# Reading a minibinder's interface with a TolC family protein

The target, a TolC family protein or one domain of it: MSGEARQEGGAVPSPLPALSADALRAASAEVIRATAELERSARVLAEVRFELDTQEAERIAAGIEGKNESERKANLRLQLSEKYAELSGAEIGAAGARADLDIAKVRLDCLRFQLRLLEVQAGGRA

The starting design, a 66-residue minibinder: QRSPAEIIEYSKIRKIIKEALSGFLSPEDLEELFRDMDEDFNKGPSVKTILKRRLDEEIERIARRR

Predicted structure:
Amino acid sequence: MSGEARQEGGAVPSPLPALSADALRAASAEVIRATAELERSARVLAEVRFELDTQEAERIAAGIEGKNESERKANLRLQLSEKYAELSGAEIGAAGARADLDIAKVRLDCLRFQLRLLEVQAGGRA
Amino acid sequence: QRSPAEIIEYSKIRKIIKEALSGFLSPEDLEELFRDMDEDFNKGPSVKTILKRRLDEEIERIARRR
């Protein structure tokens, strides 16, 4: 049992922290972390797709039962149901990682906007 | 064309921006920003492209007022 289970069901992003050097560093670090996770998730997805494509080709070459193309397609999906489920999970994981990265970038951009606005309001033009 | 997933993601991002900027922009400036962003979203650019362009433009608009 872990505290991570409380965040699993569509975690709500933490409120944006007050502007500070620490907040900017933390937001930048989160973009880096989320980028690495997306890259990992995308690699897993590509590997699962390749393995599924390979197994489909092997089953087709071996011959699939069925009176017509629709029936043969349905039988192929049944034979590879665990691999199709694995593909779906990898797709969901990669989509989630993409969304997390997008949110991390937005949070960093908001902090940068706040800094730029304060600079403009201070009248730093000479 | 926006997929349902893109619409949901945009909605979440829009809320984050509203919360982050409501103490820094007037209600009128915030409404104008979102009107422009919503228009762009309907036209097809990525959310990242929309955000960078519109935030940069908002800074310039505010700077010109001073």

Binder helices 1 and 3 lie against a target helix running through Ala99 to Val120, which mixes hydrophobic and charged side chains. Residues numbered above 66 are the target's, and the rest are the binder's unless stated otherwise. Structures and the effects of edits are all inferred from computed models, and none is measured.

## Along the target helix

Problem: Does E9F reduce the binder's predicted affinity for the target?

Solution: No, it raises it. Glu9, in helix 1, sits close to the like-charged Asp102. Phenylalanine packs on Ala99, Asp102 and Ile103, probably replacing repulsion with useful nonpolar contact. This mutant becomes the running best.

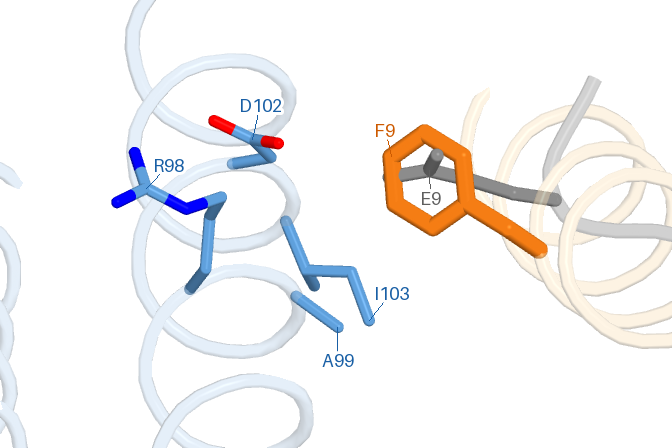
E9F beside target Ala99, Asp102 and Ile103, with the old side chain gray, the new one orange and the target's residues blue. These views use one predicted model apiece and draw its polar contacts as dashes; some don't hold up in repeat predictions, and the text doesn't count them.

Problem: Would the L55F mutant bind less well than the running best?

Solution: No, it is predicted to bind better. Leu55, in helix 3, rests on Phe113. The broader ring also reaches Asp109 and Cys110, likely filling the interface more fully. The edit is kept.

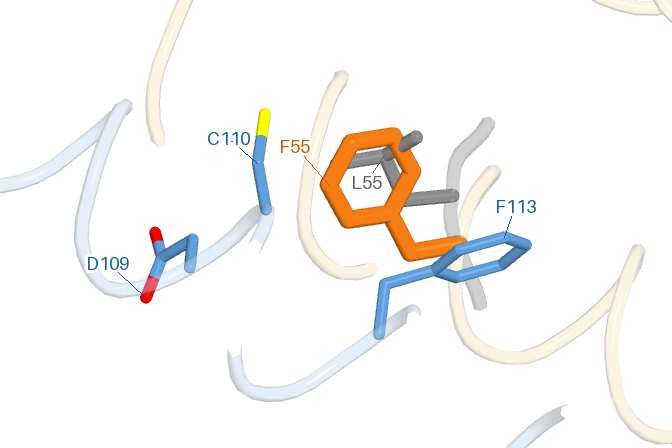
L55F beside target Asp109, Cys110 and Phe113.

Problem: Rate A20P as a modification to binding.

Solution: Neutral, by prediction. Ala20, in helix 1, packs on Cys110 and makes a backbone hydrogen bond to Gln114, whereas proline only grazes Gln114. New contacts from Leu21, Phe24 and Leu25 may offset the losses. The running best stays.

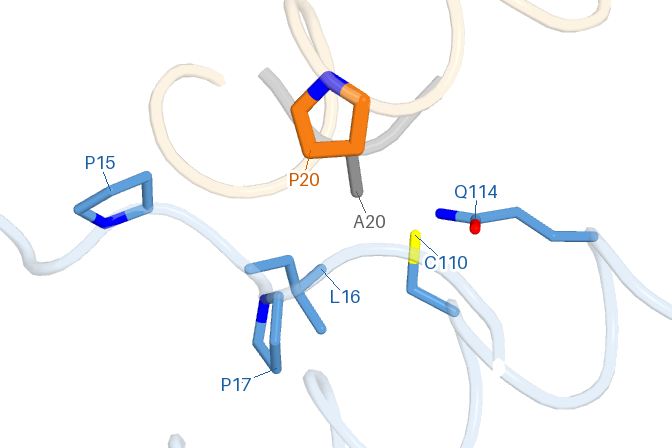
A20P near target Cys110, Gln114 and the Pro15 to Pro17 loop.

Problem: Would swapping the running best for the K12L, I13L, I59L mutant improve our hit?

Solution: No, the model makes it a lateral change, and it is not kept. Leu12 skims Ile103 as lysine does, Leu13 adds Ile103 to its Val106 contact, and Leu59 retains Phe113, Arg116 and Leu117. Leu51 leaves Val106, so packing seems merely redistributed.

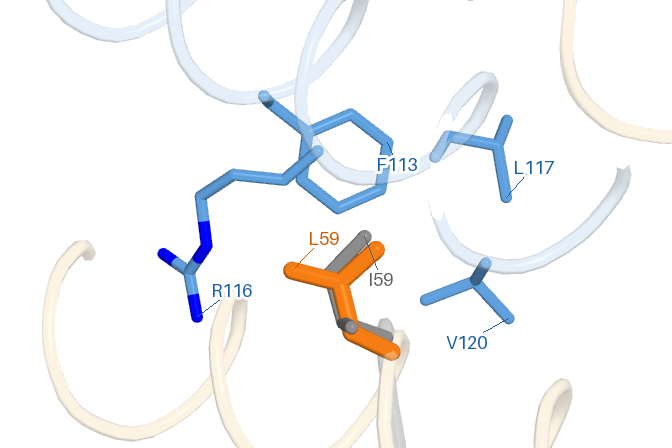
I59L beside target Phe113, Arg116, Leu117 and Val120.

Problem: Do I13V, F55Y and D56E together reduce predicted affinity?

Solution: Yes, greatly, and they are dropped. Val13 keeps Val106 and Glu56 keeps the salt bridge to Arg116, but Tyr55 and Ile17 both lose Cys110. Tyrosine's hydroxyl may fit poorly in this nonpolar spot, though no edit is isolated.

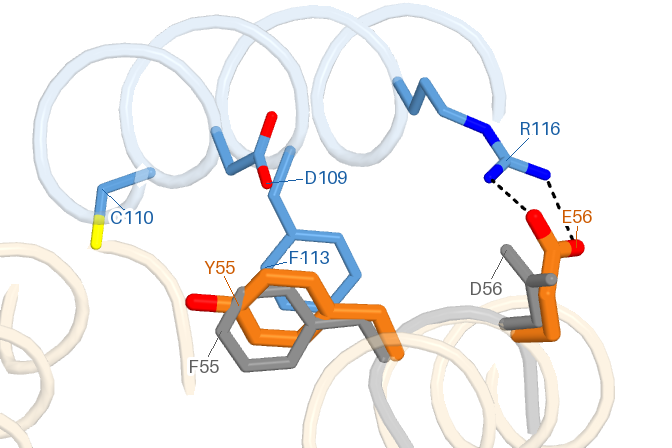
F55Y and D56E beside target Asp109, Cys110, Phe113 and Arg116.

## Around target Gln114 and Leu117

Problem: Would the A20E, F24W mutant bind less well than the running best?

Solution: No, better binding is expected. Glu20 retains alanine's contacts and adds a salt bridge to Arg107. Trp24, at the end of helix 1, keeps phenylalanine's hold on Gln114, Leu117 and Leu118 and extends to the target's Leu16 to Leu19 loop. Either edit could explain the gain, and both are carried forward.

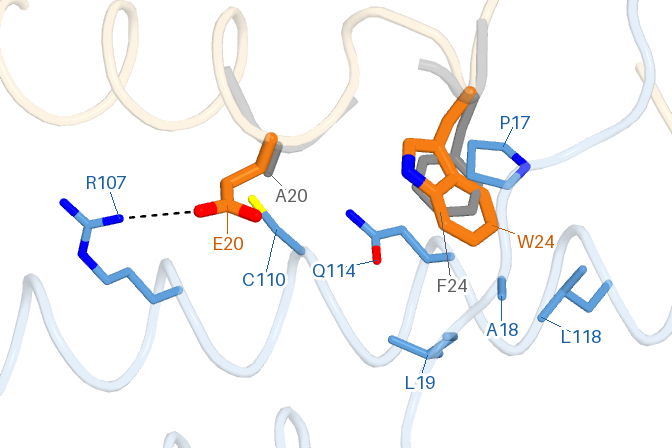
F24W and A20E near target Pro17, Leu19, Arg107, Gln114 and Leu118, with the old binder laid onto the new pose.

Problem: Rate I59D as a modification to binding.

Solution: Very harmful, the model suggests, so isoleucine stays. Ile59 covers Phe113, Arg116, Leu117 and Ala126, while aspartate touches only Phe113. A short, charged side chain probably leaves this largely hydrophobic patch poorly covered and is costly to bury.

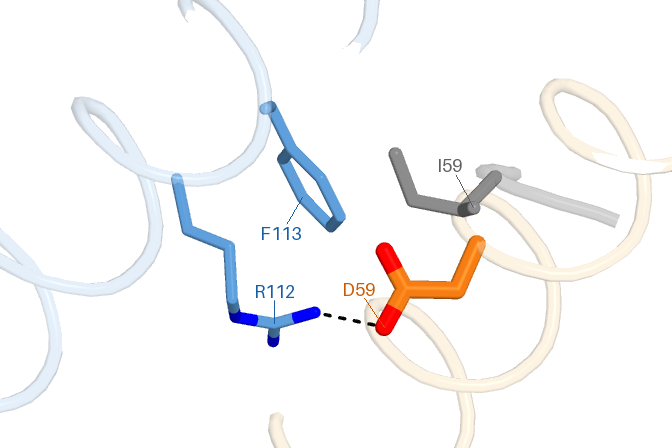
I59D beside target Arg112 and Phe113, with the old binder laid onto the new pose.

## The face around target Ile103 and Arg107

Problem: Would swapping the running best for the K12R, I13V, I16V mutant improve our hit?

Solution: Yes, a predicted improvement, and the new running best. Where Lys12 brushes Ile103, arginine packs on it and forms a salt bridge with Asp100. Val13 stays on Val106, Val16 adds Val106 to its Arg107 contact, and Glu19 now pairs with Arg107. Smaller side chains may let helix 1 settle closer, but the credit cannot be divided.

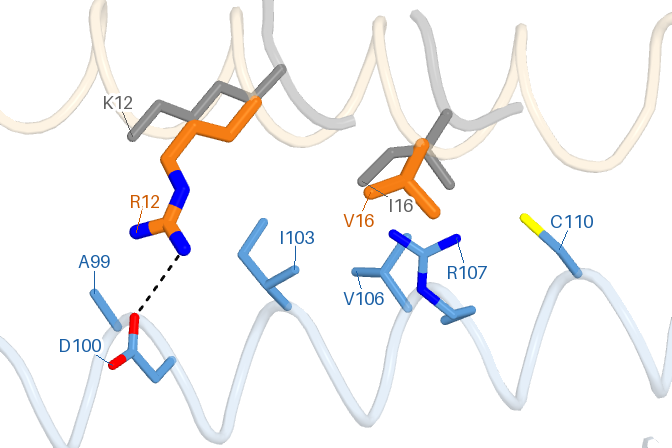
I16V and K12R beside target Asp100, Ile103, Val106 and Arg107.

Problem: Do R12V, V16Y and L21W together reduce predicted affinity?

Solution: Yes, sharply, and none is kept. Val12 cannot pair with Asp100, Tyr16 trades Val106 for Cys110, and Trp21 keeps leucine's partners, Cys110 and Phe113. Glu19 and Glu20 both lose their salt bridges to Arg107, perhaps because the bulky rings displace helix 1.

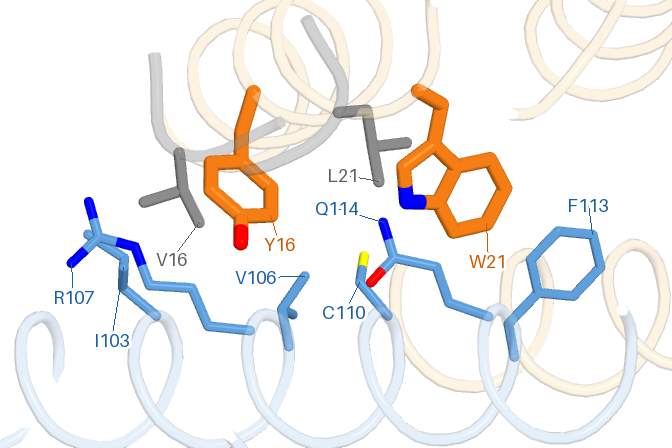
L21W and V16Y beside target Val106, Arg107, Cys110 and Phe113.

## The ends and middle of the interface

Problem: Would the I62V mutant bind less well than the running best?

Solution: No, about as well in the model. Both side chains pack on Leu117 from late in helix 3, so isoleucine's extra carbon appears dispensable. The running best is unchanged.

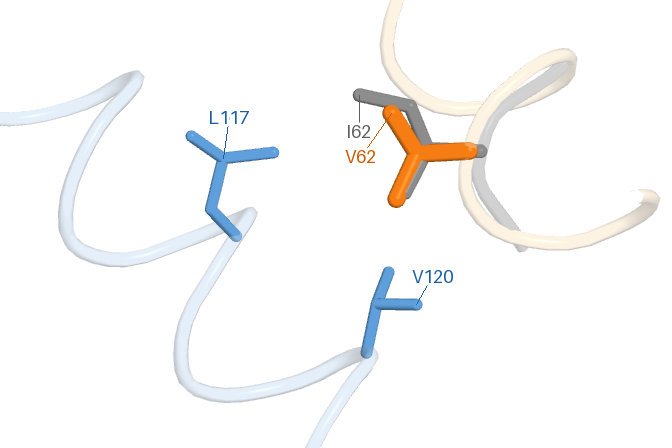
I62V near target Leu117 and Val120.

Problem: Rate F9V with R12F as a modification to binding.

Solution: Strongly harmful, by prediction, and discarded. Val9 loses phenylalanine's contacts with Asp102 and Ile103. Phe12 still packs on Ile103 but gives up the Asp100 salt bridge. Together they probably loosen this end of helix 1.

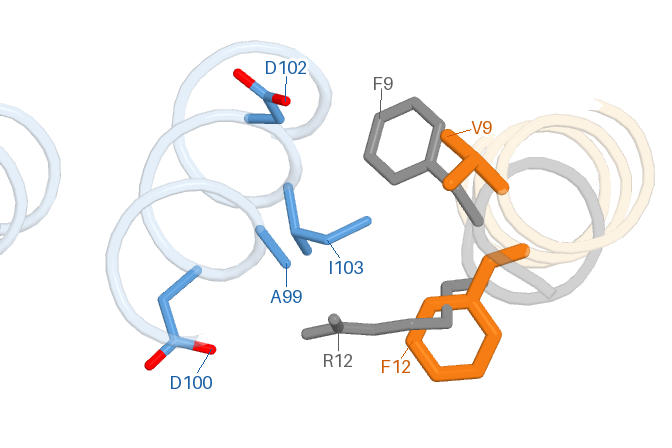
R12F and F9V near target Ala99, Asp100, Asp102 and Ile103.

Problem: Would swapping the running best for the I17V, E58D mutant improve our hit?

Solution: No, it is a predicted setback and is dropped. Val17 still meets Cys110, but the shorter Asp58 loses glutamate's contact with Phe113, and Ile59 and Ile62 leave Leu117. Thinner packing along helix 3 is a plausible cause.

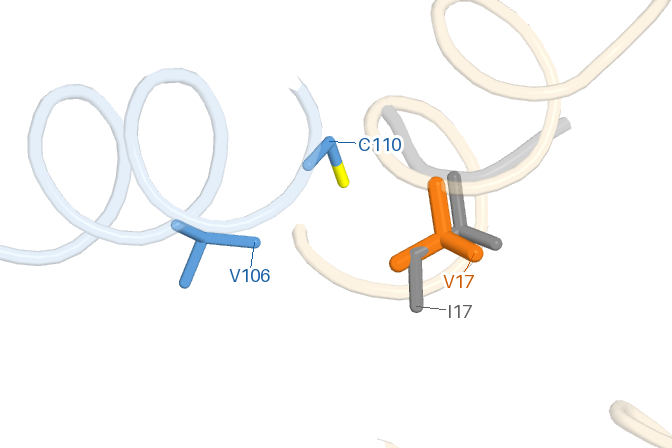
I17V near target Val106 and Cys110.

Problem: Does E19D reduce predicted affinity?

Solution: No, it leaves it about as is, and Glu19 stays. The shorter aspartate loses the salt bridge to Arg107. That pairing seems expendable, possibly because Glu20 engages the same arginine.

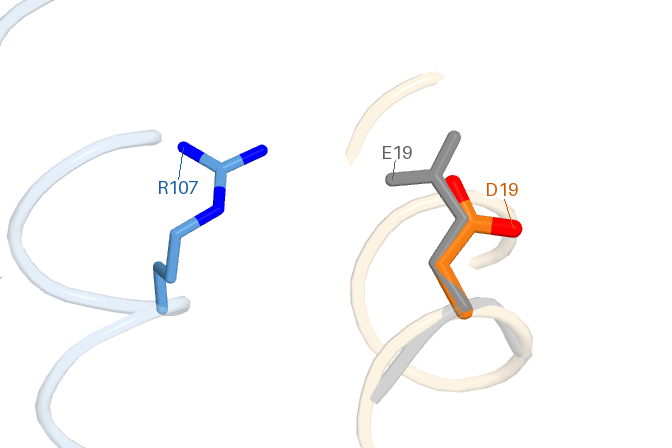
E19D near target Arg107.

Problem: Would the R12M, L21I mutant bind less well than the running best?

Solution: Yes, less well in the model, so it is set aside. Met12 keeps Ile103 but has no charge to offer Asp100. Ile21 retains Cys110 and Phe113, while Ile62 loses Leu117. The missing salt bridge is one suspect, and isoleucine's different branching is another.

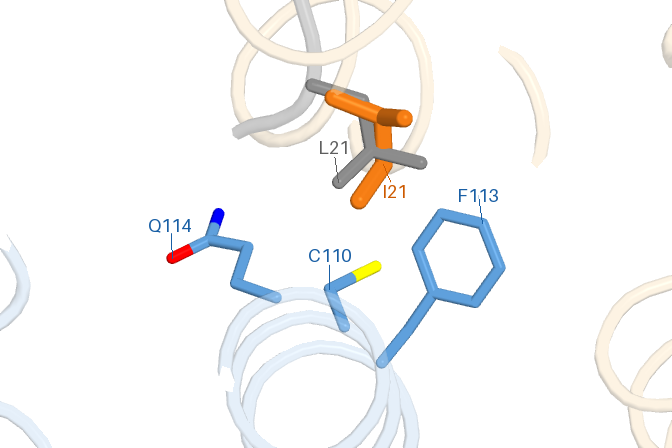
L21I beside target Cys110, Phe113 and Gln114.

Problem: Rate E6Q as a modification to binding.

Solution: Neutral, by prediction, and not adopted. Neither side chain at this early helix 1 position makes lasting contact with the target, which likely explains why the charge matters little.

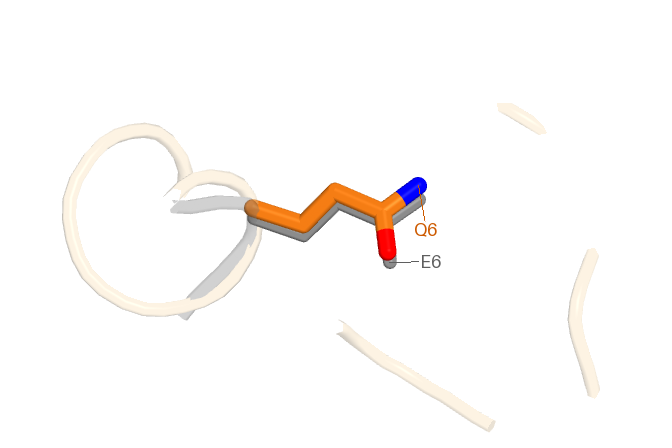
E6Q, with no target residue close enough to be drawn.

Problem: Would swapping the running best for the V16I, G23Y mutant improve our hit?

Solution: No, it is a large predicted setback and is discarded. Ile16 trades Val106 for Ile103, and Tyr23 finds no stable partner where glycine just brushes target Pro17. Ile17 and Leu21 both lose Cys110. Added bulk may shift the helix, but since earlier running bests carry Ile16, isoleucine cannot simply be blamed.

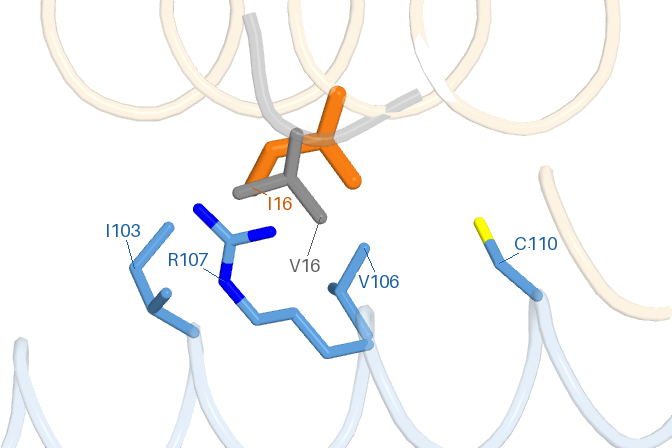
V16I beside target Ile103, Val106, Arg107 and Cys110.

Problem: Do R12I, L21I and I59L together reduce predicted affinity?

Solution: Yes, they reduce it, and they are not kept. Ile21 and Leu59 preserve their positions' contacts, while Ile12 packs on Ile103 without pairing with Asp100. Losing that salt bridge again accompanies a decline, although Arg12 is never replaced alone.

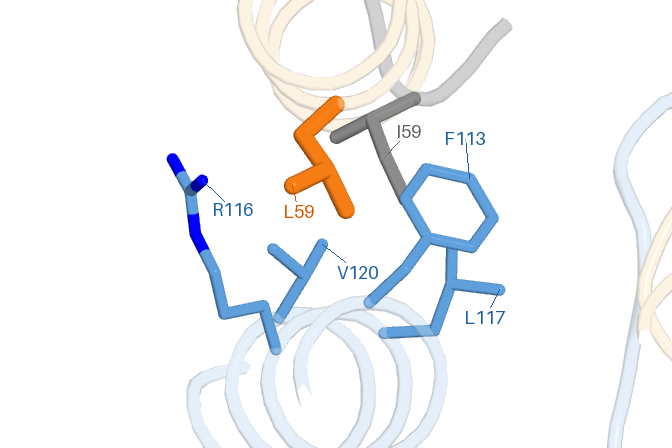
I59L near target Phe113, Arg116, Leu117 and Val120.

## The whole interface

The overall best carries E9F, K12R, I13V, I16V, A20E, F24W and L55F. It is predicted to bind far better than the start, with a confidently modelled interface.

Its sequence: QRSPAEIIFYSRVRKVIKEELSGWLSPEDLEELFRDMDEDFNKGPSVKTILKRRFDEEIERIARRR

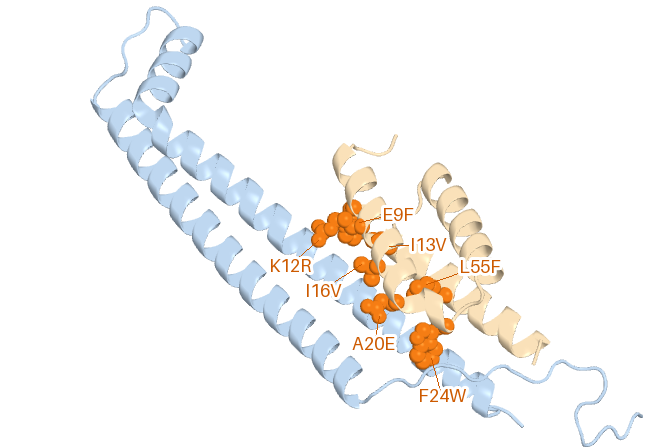
The final complex, with the target pale blue, the binder pale orange and side chains that differ from the start as orange spheres.

The predictions favor a hydrophobic stripe along the target helix. Phe9 covers Asp102 and Ile103, Phe55 spans Asp109 to Phe113, and position 59 needs a nonpolar side chain for Phe113 and Leu117. Compact aliphatic residues at 13, 16, 17 and 21 line Val106, Cys110 and Phe113. With less certainty, because they arrive alongside other edits, the predictions also favor Trp24 reaching the target's loop, Arg12 opposite Asp100 and Glu20 opposite Arg107. Positions 6, 19 and 62 tolerate conservative edits.

The clearest things to avoid are aspartate at 59 and glutamate at 9. Combinations that remove Arg12, put tyrosine at 55, or add large rings at 16, 21 or 23 are also disfavored.